Designing a minibinder for ribosomal-protein-serine acetyltransferase

The target is ribosomal-protein-serine acetyltransferase from Gammaproteobacteria: MFKMRVDEELELVLVCQEVIADFQRLRLSNLGYLSQWLMWVPVCVSRNDFQSYVDESVRGYGRGESMNCAILYRGEVVGAAAFNQIHRQTGRVEIGYWLDEGHQGRGIITRCVQFLIDYAFEQLNMEKVEIRAAVDNRPSRNVAERLGMNLEGVQTRAECVGDRVLDHAIYGLLRSDYHK

The starting binder has this sequence: MFFFLFFFFDEEDEEELKKLIEFGREKFGEEFEEAYKEIKKNYIPNQQLILIKVYLIEDKGYSEEDIELILEERR

Predicted complex (target, then binder):
């Protein structure tokens, strides 16, 4: 229901009160690493900021508009993976993710994102999965490419992160190209 | 990403939560108690209200209209 087993060592848990302290810790220990690409890192600071994030996440989940999960690796919170947006009218979802720098190189994100792709097509009956990544965020782009998604284009001036304006590479995967 | 909103949980919301917990216990017994235990452990009351409604809709096949009728009948 609110916890989904990805495999023997990975779970996705709908964000909840219990992960706030872990997210605060992970933000602090990864501040420079994550703030390169993620706009929330420099501004989501206090416990109240994360409390608001959890409140909004539960409300969005209840409306069928999002599904924001913490990643548990062997029981430890190590990052997040989400449907940032669920667009039911067009049948598409946008997948987002971030991971603790110390847990890179273990296939964690790829496995979680594959699980979310399967969930979108098989459980939510979606027609399309999308990933957006800053054009210079090669590790994030590699996830989409490794999972067989197609580069559909580059949106220039897509997002402000700090005082930088980033361009986004936009990846898509249609249900018709999805092979389980 | 983050959107600053004021959310509150008033007496009407508290009563709805109580009614849905009572309904879940009466209708589904231990199955509901197992789901509710997890919801209560990890979420605060306004979140619990939302997630119990999701449980009834997604896991038990209720409609939003069904839930409204349940709440009206239990005054």
């Amino acid at each position: 229901m609110f916890k989904m087993r990805v495999d023997e060592e990975l779970e996705l848990v709908l964000v909840c009160q219990e992960v706030i302290a872990d997210f605060q810790r992970l933000r602090l220990s990864n501040l420079g690493y994550l703030s390169q690409w993620l706009m929330w890192v420099p501004v989501c600071v206090s416990r109240n900021d994360f409390q608001s994030y959890v409140d909004e996440s539960v409300r969005g989940y209840g409306r069928g508009e999002s599904m924001n999960c913490a990643i548990l690796y062997r029981g430890e919170v190590v990052g997040a993976a989400a449907f940032n947006q669920i667009h039911r009218q067009t049948g598409r979802v946008e997948i987002g993710y971030w991971l603790d720098e110390g847990h890179q190189g273990r296939g964690i994100i790829t496995r979680c994102v594959q699980f979310l792709i399967d969930y979108a097509f098989e459980q939510l009956n979606m027609e399309k999965v999308e990933i957006r990544a800053a054009v210079d965020n090669r590790p994030s782009r590699n996830v989409a490419e490794r999972l067989g998604m197609n580069l559909e284009g580059v949106q220039t001036r897509a997002e402000c992160v700090g005082d930088r304006v980033l361009d986004h590479a936009i990846y898509g995967l249609l249900r018709s190209d999805y092979h389980k | 990403m983050f959107f600053f909103l004021f959310f509150f949980f008033d007496e009407e919301d508290e009563e709805e939560l109580k009614k849905l917990i009572e309904f879940g216990r009466e209708k589904f017994g231990e199955e509901f108690e197992e789901a509710y235990k997890e919801i209560k452990k990890n979420y605060i009351p306004n979140q619990q209200l939302i997630l119990i409604k999701v449980y009834l809709i997604e896991d038990k096949g209720y409609s939003e209209e069904d839930i409204e009728l349940i709440l009206e009948e239990r005054r």

All structures and binding changes here come from computer prediction, and none has been measured in the lab.

What does I44L do to a binder loop residue that rests against the target's Gln17? The edit is predicted to strengthen binding, and this design becomes the parent sequence. Leu44 touches the same glutamine, so the contacts do not explain the gain. Moving the side-chain branch away from the backbone may suit the loop better.

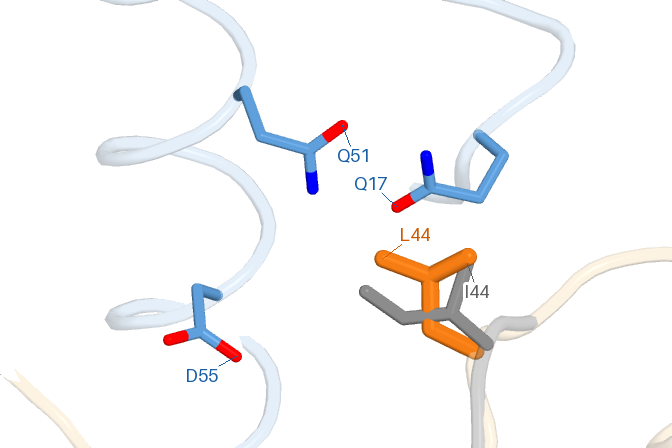
I44L beside target Gln17, Gln51 and Asp55, with the old side chain in gray, the new one in orange and target residues in blue. Each close-up shows one of several predicted models, with close polar atoms joined by dashes; the text goes by what most predictions agree on, which may be fewer bonds.

Asn46, in the binder's third helix, only grazes target Asp55 and Arg59, so what follows from N46R? Predicted binding stays about the same, and the edit is set aside. Arg46 forms a salt bridge with Asp55, but repulsion from nearby Arg59 may offset it.

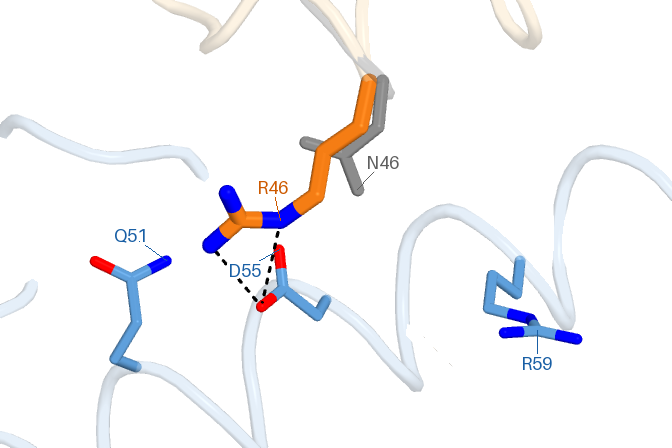
N46R with target Gln51, Asp55 and Arg59.

How does F3T affect a binder loop residue that brushes target Ser52 and Glu56? It is predicted to leave binding essentially unchanged and is not kept. Thr3 still skims Glu56, and the aromatic ring apparently contributed little.

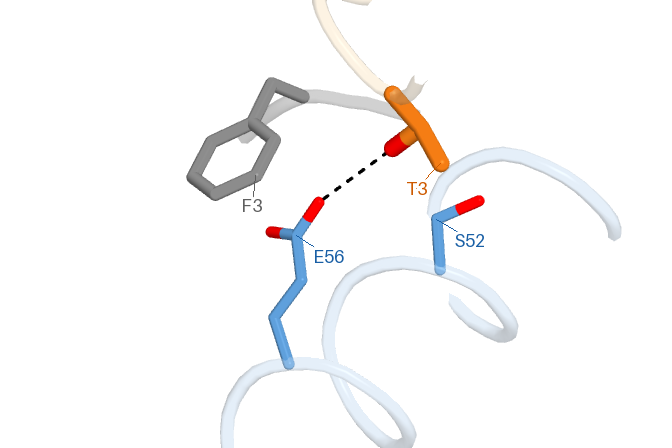
F3T near target Ser52 and Glu56, with the old binder overlaid on the new pose.

What about F2N, L5S and F7Y together? In the parent sequence, binder Phe2 and Phe7 have no lasting target contact, and Leu5 just reaches target Glu56. No real change in binding is predicted, so the parent sequence stays. Asn2 now grazes Glu56, Ser5 makes no steady contact, and Tyr7 lies against target Asp55 and Arg59. This end of the binder seems peripheral.

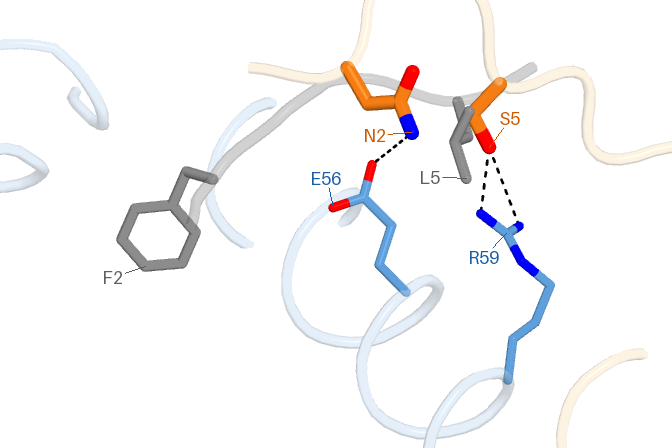
F2N and L5S near target Glu56 and Arg59, with the old binder overlaid on the new pose.

How does a design with N42H, L44D and L51I fare? Binder Asn42 touches target Cys16 and shares a backbone hydrogen bond with Gln17, Leu44 leans on Gln17, and Leu51 sits against target Phe2, Val58 and Tyr61. The combination is predicted to weaken binding greatly and is dropped. The model finds no reliable bound arrangement. A charge at 44 or a reshaped side chain at 51 could disturb the packing, but the edits cannot be judged separately.

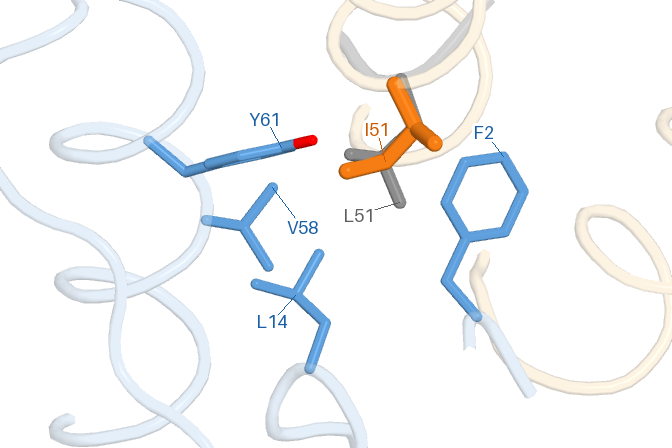
L51I among target Phe2, Leu14, Val58 and Tyr61.

What happens with A35V, N42M and E58R? Binder Ala35 has no steady target contact, Asn42 meets target Cys16 and the Gln17 backbone, and Glu58 lightly touches target Tyr61. Together the edits are predicted to strengthen binding, and all three enter the parent sequence.

Met42 keeps the old contacts and extends to target Phe2 and Lys3, while Val35 grazes Phe2. Arg58 hydrogen-bonds to the backbone of target Tyr61 and Gly62, near a helix end where carbonyl oxygens can welcome a positive side chain. Binder Glu38 gains a salt bridge with Lys3, and both Glu38 and Tyr43 now touch Phe2, which Leu51 leaves. Better coverage of Phe2 and the new polar contacts may share the credit.

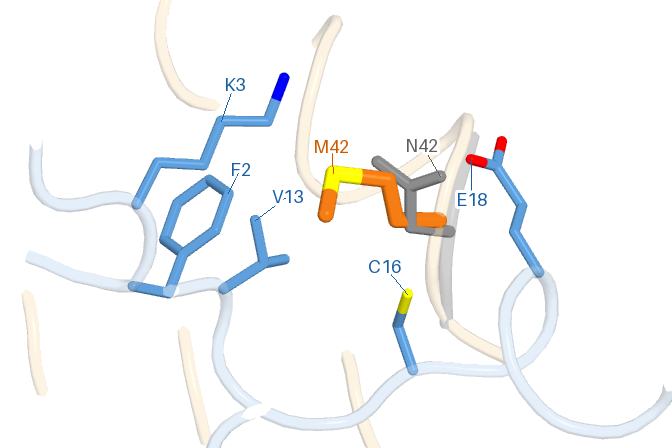
N42M with target Phe2, Lys3, Val13, Cys16 and Glu18.

What is the effect of Y43E, L51F and V54A? Binder Tyr43 lies against target Phe2, Cys16 and Val58 and hydrogen-bonds to the Leu14 backbone. Binder Leu51 touches target Val58 and Tyr61, and Val54 touches Met1 and Tyr61. This design is predicted to weaken binding sharply and is discarded. With no dependable pose, one can only infer that a charge at 43, extra bulk at 51 or lost bulk at 54 spoils a largely nonpolar fit.

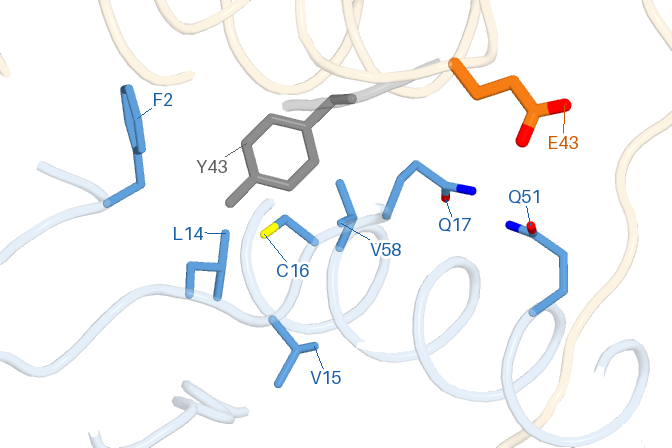
Y43E overlaid on the earlier pose, near target Phe2, Leu14, Cys16 and Val58.

Where do M42Y, L44Q and I50Y lead? Binder Met42 spans target Phe2, Lys3 and Cys16 and pairs with the Gln17 backbone, Leu44 contacts Gln17, and Ile50 rests on target Val58 and Arg59. They are predicted to weaken binding severely, so the parent sequence stands. The binder can no longer be placed with confidence. The rigid rings may crowd their sites, or the more polar glutamine may be a poor substitute for leucine.

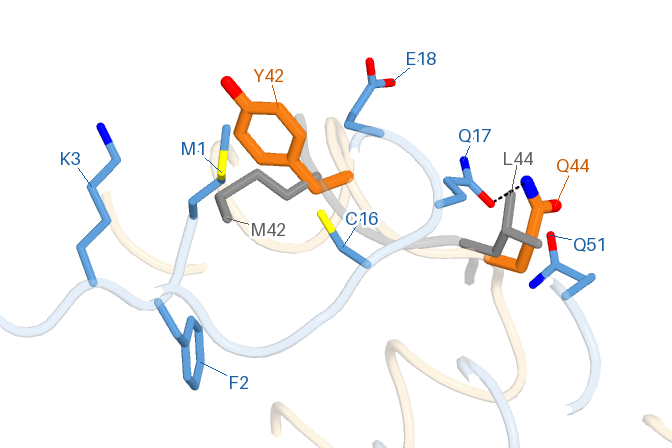
M42Y and L44Q near target Phe2, Lys3, Cys16 and Gln17.

What does Y43M do on its own, replacing the binder tyrosine that touches target Phe2, Cys16, Val58 and the Leu14 backbone? It is predicted to weaken binding and is not carried forward. Met43 still reaches Cys16 and Val58 but loses Phe2 and the hydrogen bond. New contacts from binder Lys41 to target Glu18 and binder Leu51 to target Leu14 do not compensate. The site seems to favor tyrosine's ring and hydroxyl over nonpolar bulk alone.

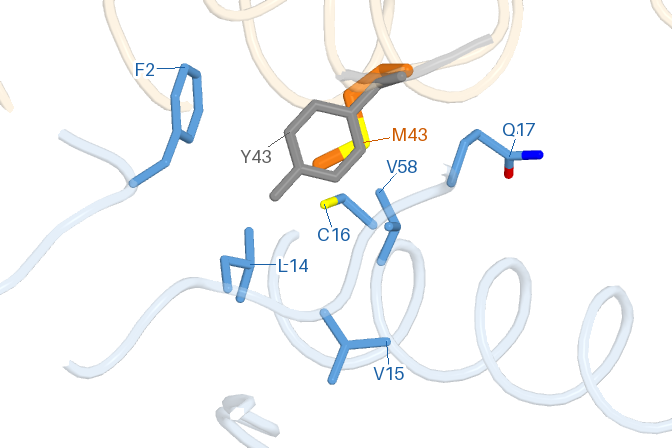
Y43M with target Phe2, Leu14, Cys16 and Val58.

How do Y43I, L44I and I50L compare with the parent sequence? They replace that same tyrosine, the leucine on target Gln17 and the isoleucine on target Val58 and Arg59. The set is predicted to weaken binding substantially and is rejected. No trustworthy pose emerges. Ile43 cannot make tyrosine's side-chain hydrogen bond, and Ile44 undoes an earlier gain, so either may contribute. The effect of Leu50 remains unknown.

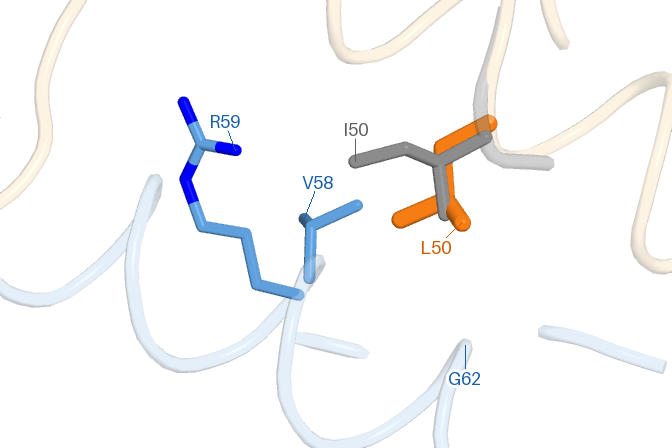
I50L overlaid on the earlier pose, near target Val58, Arg59 and Gly62.

What comes of I39L, M42N and D59E? Binder Ile39 touches target Phe2, Met42 covers Phe2, Lys3 and Cys16 while bonding to the Gln17 backbone, and Asp59 grazes target Met1. Binding is predicted to hold roughly steady, and the parent sequence is retained.

Leu39 stays on Phe2, Asn42 keeps Cys16 and the backbone bond, and Glu59 settles against Met1. Binder Glu38 and Tyr43 lose Phe2, while Leu51 picks up Phe2 and Leu14. These trades may cancel, which cautions against crediting Met42 alone for the earlier gain.

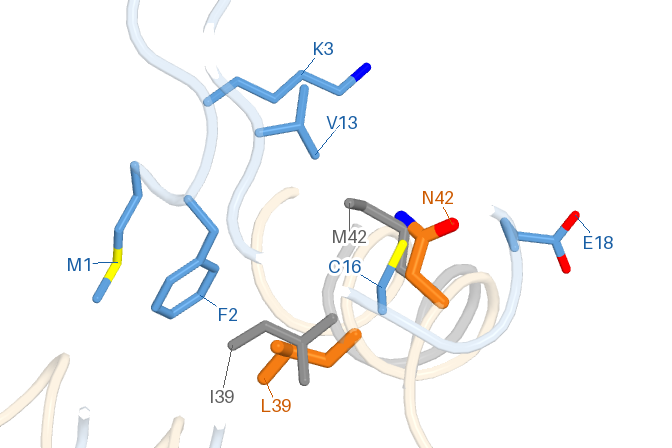
M42N and I39L near target Met1, Phe2, Lys3 and Cys16.

What results from Y43I, N46I and Q47R? Besides the tyrosine at the target's Leu14 backbone, these replace binder Asn46, which skims target Asp55 and Arg59, and Gln47, which hydrogen-bonds to target Gln17 and Asp55 and touches Val58. The design is predicted to weaken binding markedly and is left behind. Its bound position is uncertain. Arginine could pair with Asp55 but may be too long here, and losing Tyr43 is an equally plausible cause.

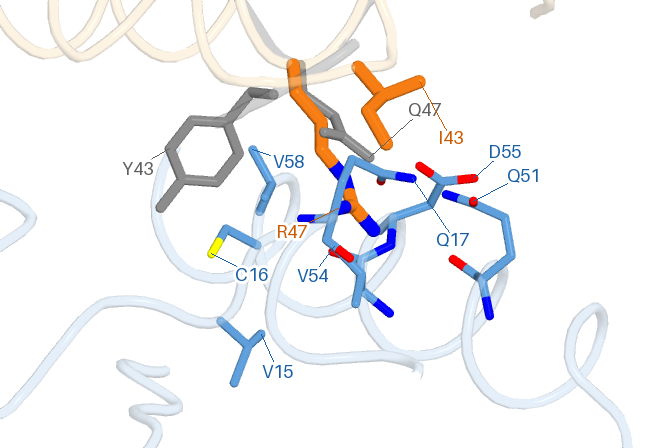
Q47R and Y43I overlaid on the earlier pose, near target Cys16, Gln17, Asp55 and Val58.

How does the binder respond to I39V, Q47L and R58M? Its Ile39 contacts target Phe2, Gln47 bonds to target Gln17 and Asp55, and Arg58 bonds to the backbone of target Tyr61 and Gly62. These edits are predicted to weaken binding greatly, and none is kept. The model offers no convincing complex. Leucine and methionine cannot reproduce those side-chain hydrogen bonds, a likely cost, though the smaller Val39 may also matter.

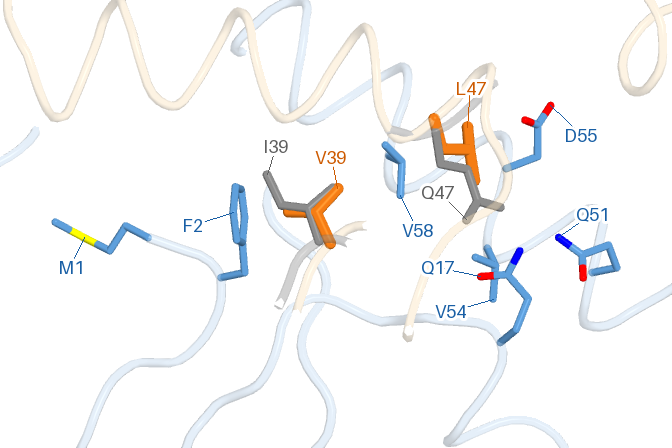
Q47L and I39V near target Phe2, Gln17, Asp55 and Val58.

What changes with E38K, N46A and L51V? Binder Glu38 touches target Phe2 and forms a salt bridge with Lys3, Asn46 brushes target Asp55 and Arg59, and Leu51 meets target Val58 and Tyr61. The design is predicted to weaken binding by a wide margin and is not adopted.

Lys38 keeps Phe2 but loses the salt bridge, Ala46 has no steady contact, and Val51 trades Val58 and Tyr61 for Phe2. Binder Met42 also loses Lys3, and Tyr43 loses its bond to the target's Leu14 backbone. Charge repulsion and a shorter side chain at 51 may both loosen the fit.

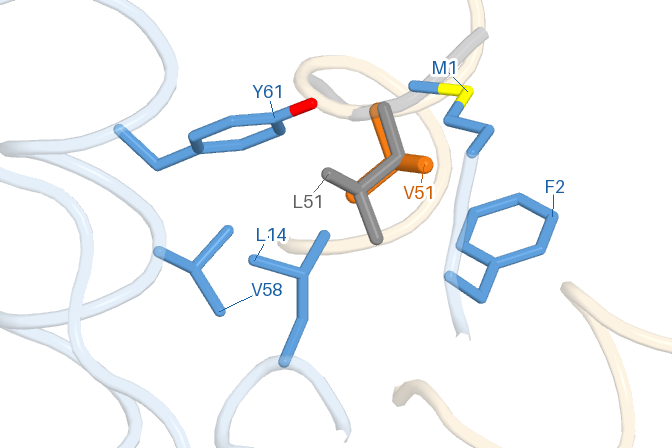
L51V among target Phe2, Leu14, Val58 and Tyr61.

What if E38K comes with L44V and L51I? The old binder residues are Glu38 on target Phe2 and Lys3, Leu44 on Gln17, and Leu51 on Val58 and Tyr61. This combination is predicted to weaken binding, so the parent sequence remains.

Lys38 still touches Phe2, Val44 still touches Gln17, and Ile51 holds Val58 and Tyr61 while adding Phe2. Binder Val35 gains Phe2, and Lys41 gains target Glu18. Yet the salt bridge, Met42's contact with Lys3 and Tyr43's hydrogen bond disappear again. The repeated losses point toward E38K, although both designs also alter position 51.

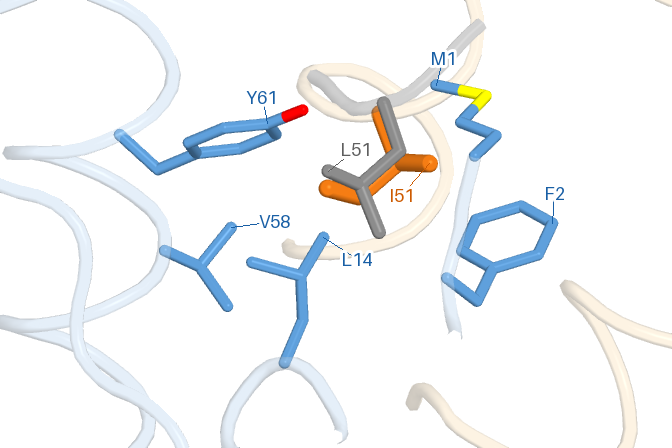
L51I with target Met1, Phe2, Leu14, Val58 and Tyr61.

The best design overall carries A35V, N42M, I44L and E58R. It has a confidently modelled interface and is predicted to bind far more strongly than the starting binder.

Its sequence is: MFFFLFFFFDEEDEEELKKLIEFGREKFGEEFEEVYKEIKKMYLPNQQLILIKVYLIRDKGYSEEDIELILEERR

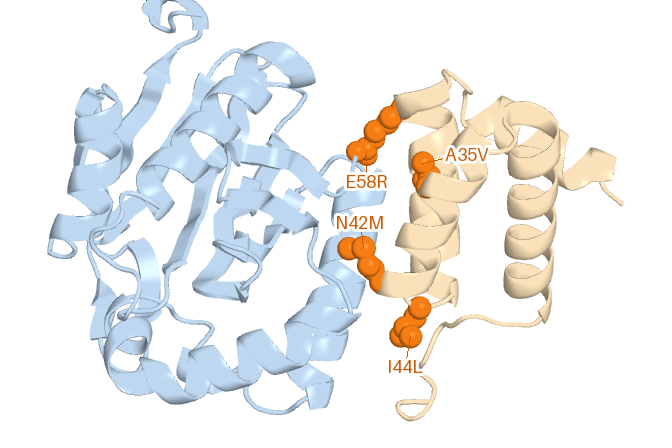
The final complex, with the target in pale blue, the binder in pale orange and side chains that differ from the start as orange spheres.

The predictions favor a binder that covers the target's Met1, Phe2, Cys16, Val58 and Tyr61 with nonpolar side chains and adds well-placed polar contacts. The clearest preferences, from single edits, are tyrosine over methionine at binder position 43, where it bonds to the target's Leu14 backbone, and leucine over isoleucine at 44, against target Gln17.

Combined edits give less certain support for glutamate at binder position 38 facing target Lys3, glutamine at 47 bridging target Gln17 and Asp55, and arginine at 58 reaching the target's Tyr61 and Gly62 backbone. Binder Ile39, Ile50, Leu51, Val54 and Tyr55 supply the surrounding packing. Position 42 keeps its backbone bond to target Gln17 with either methionine or asparagine.

The predictions argue against replacing binder Tyr43 and, more tentatively, against a positive charge at 38, polar residues at 44, loss of hydrogen bonding at 47 and 58, or size changes at 50, 51 and 54. Edits near the binder's N-terminus and an added salt bridge from position 46 offer no predicted benefit.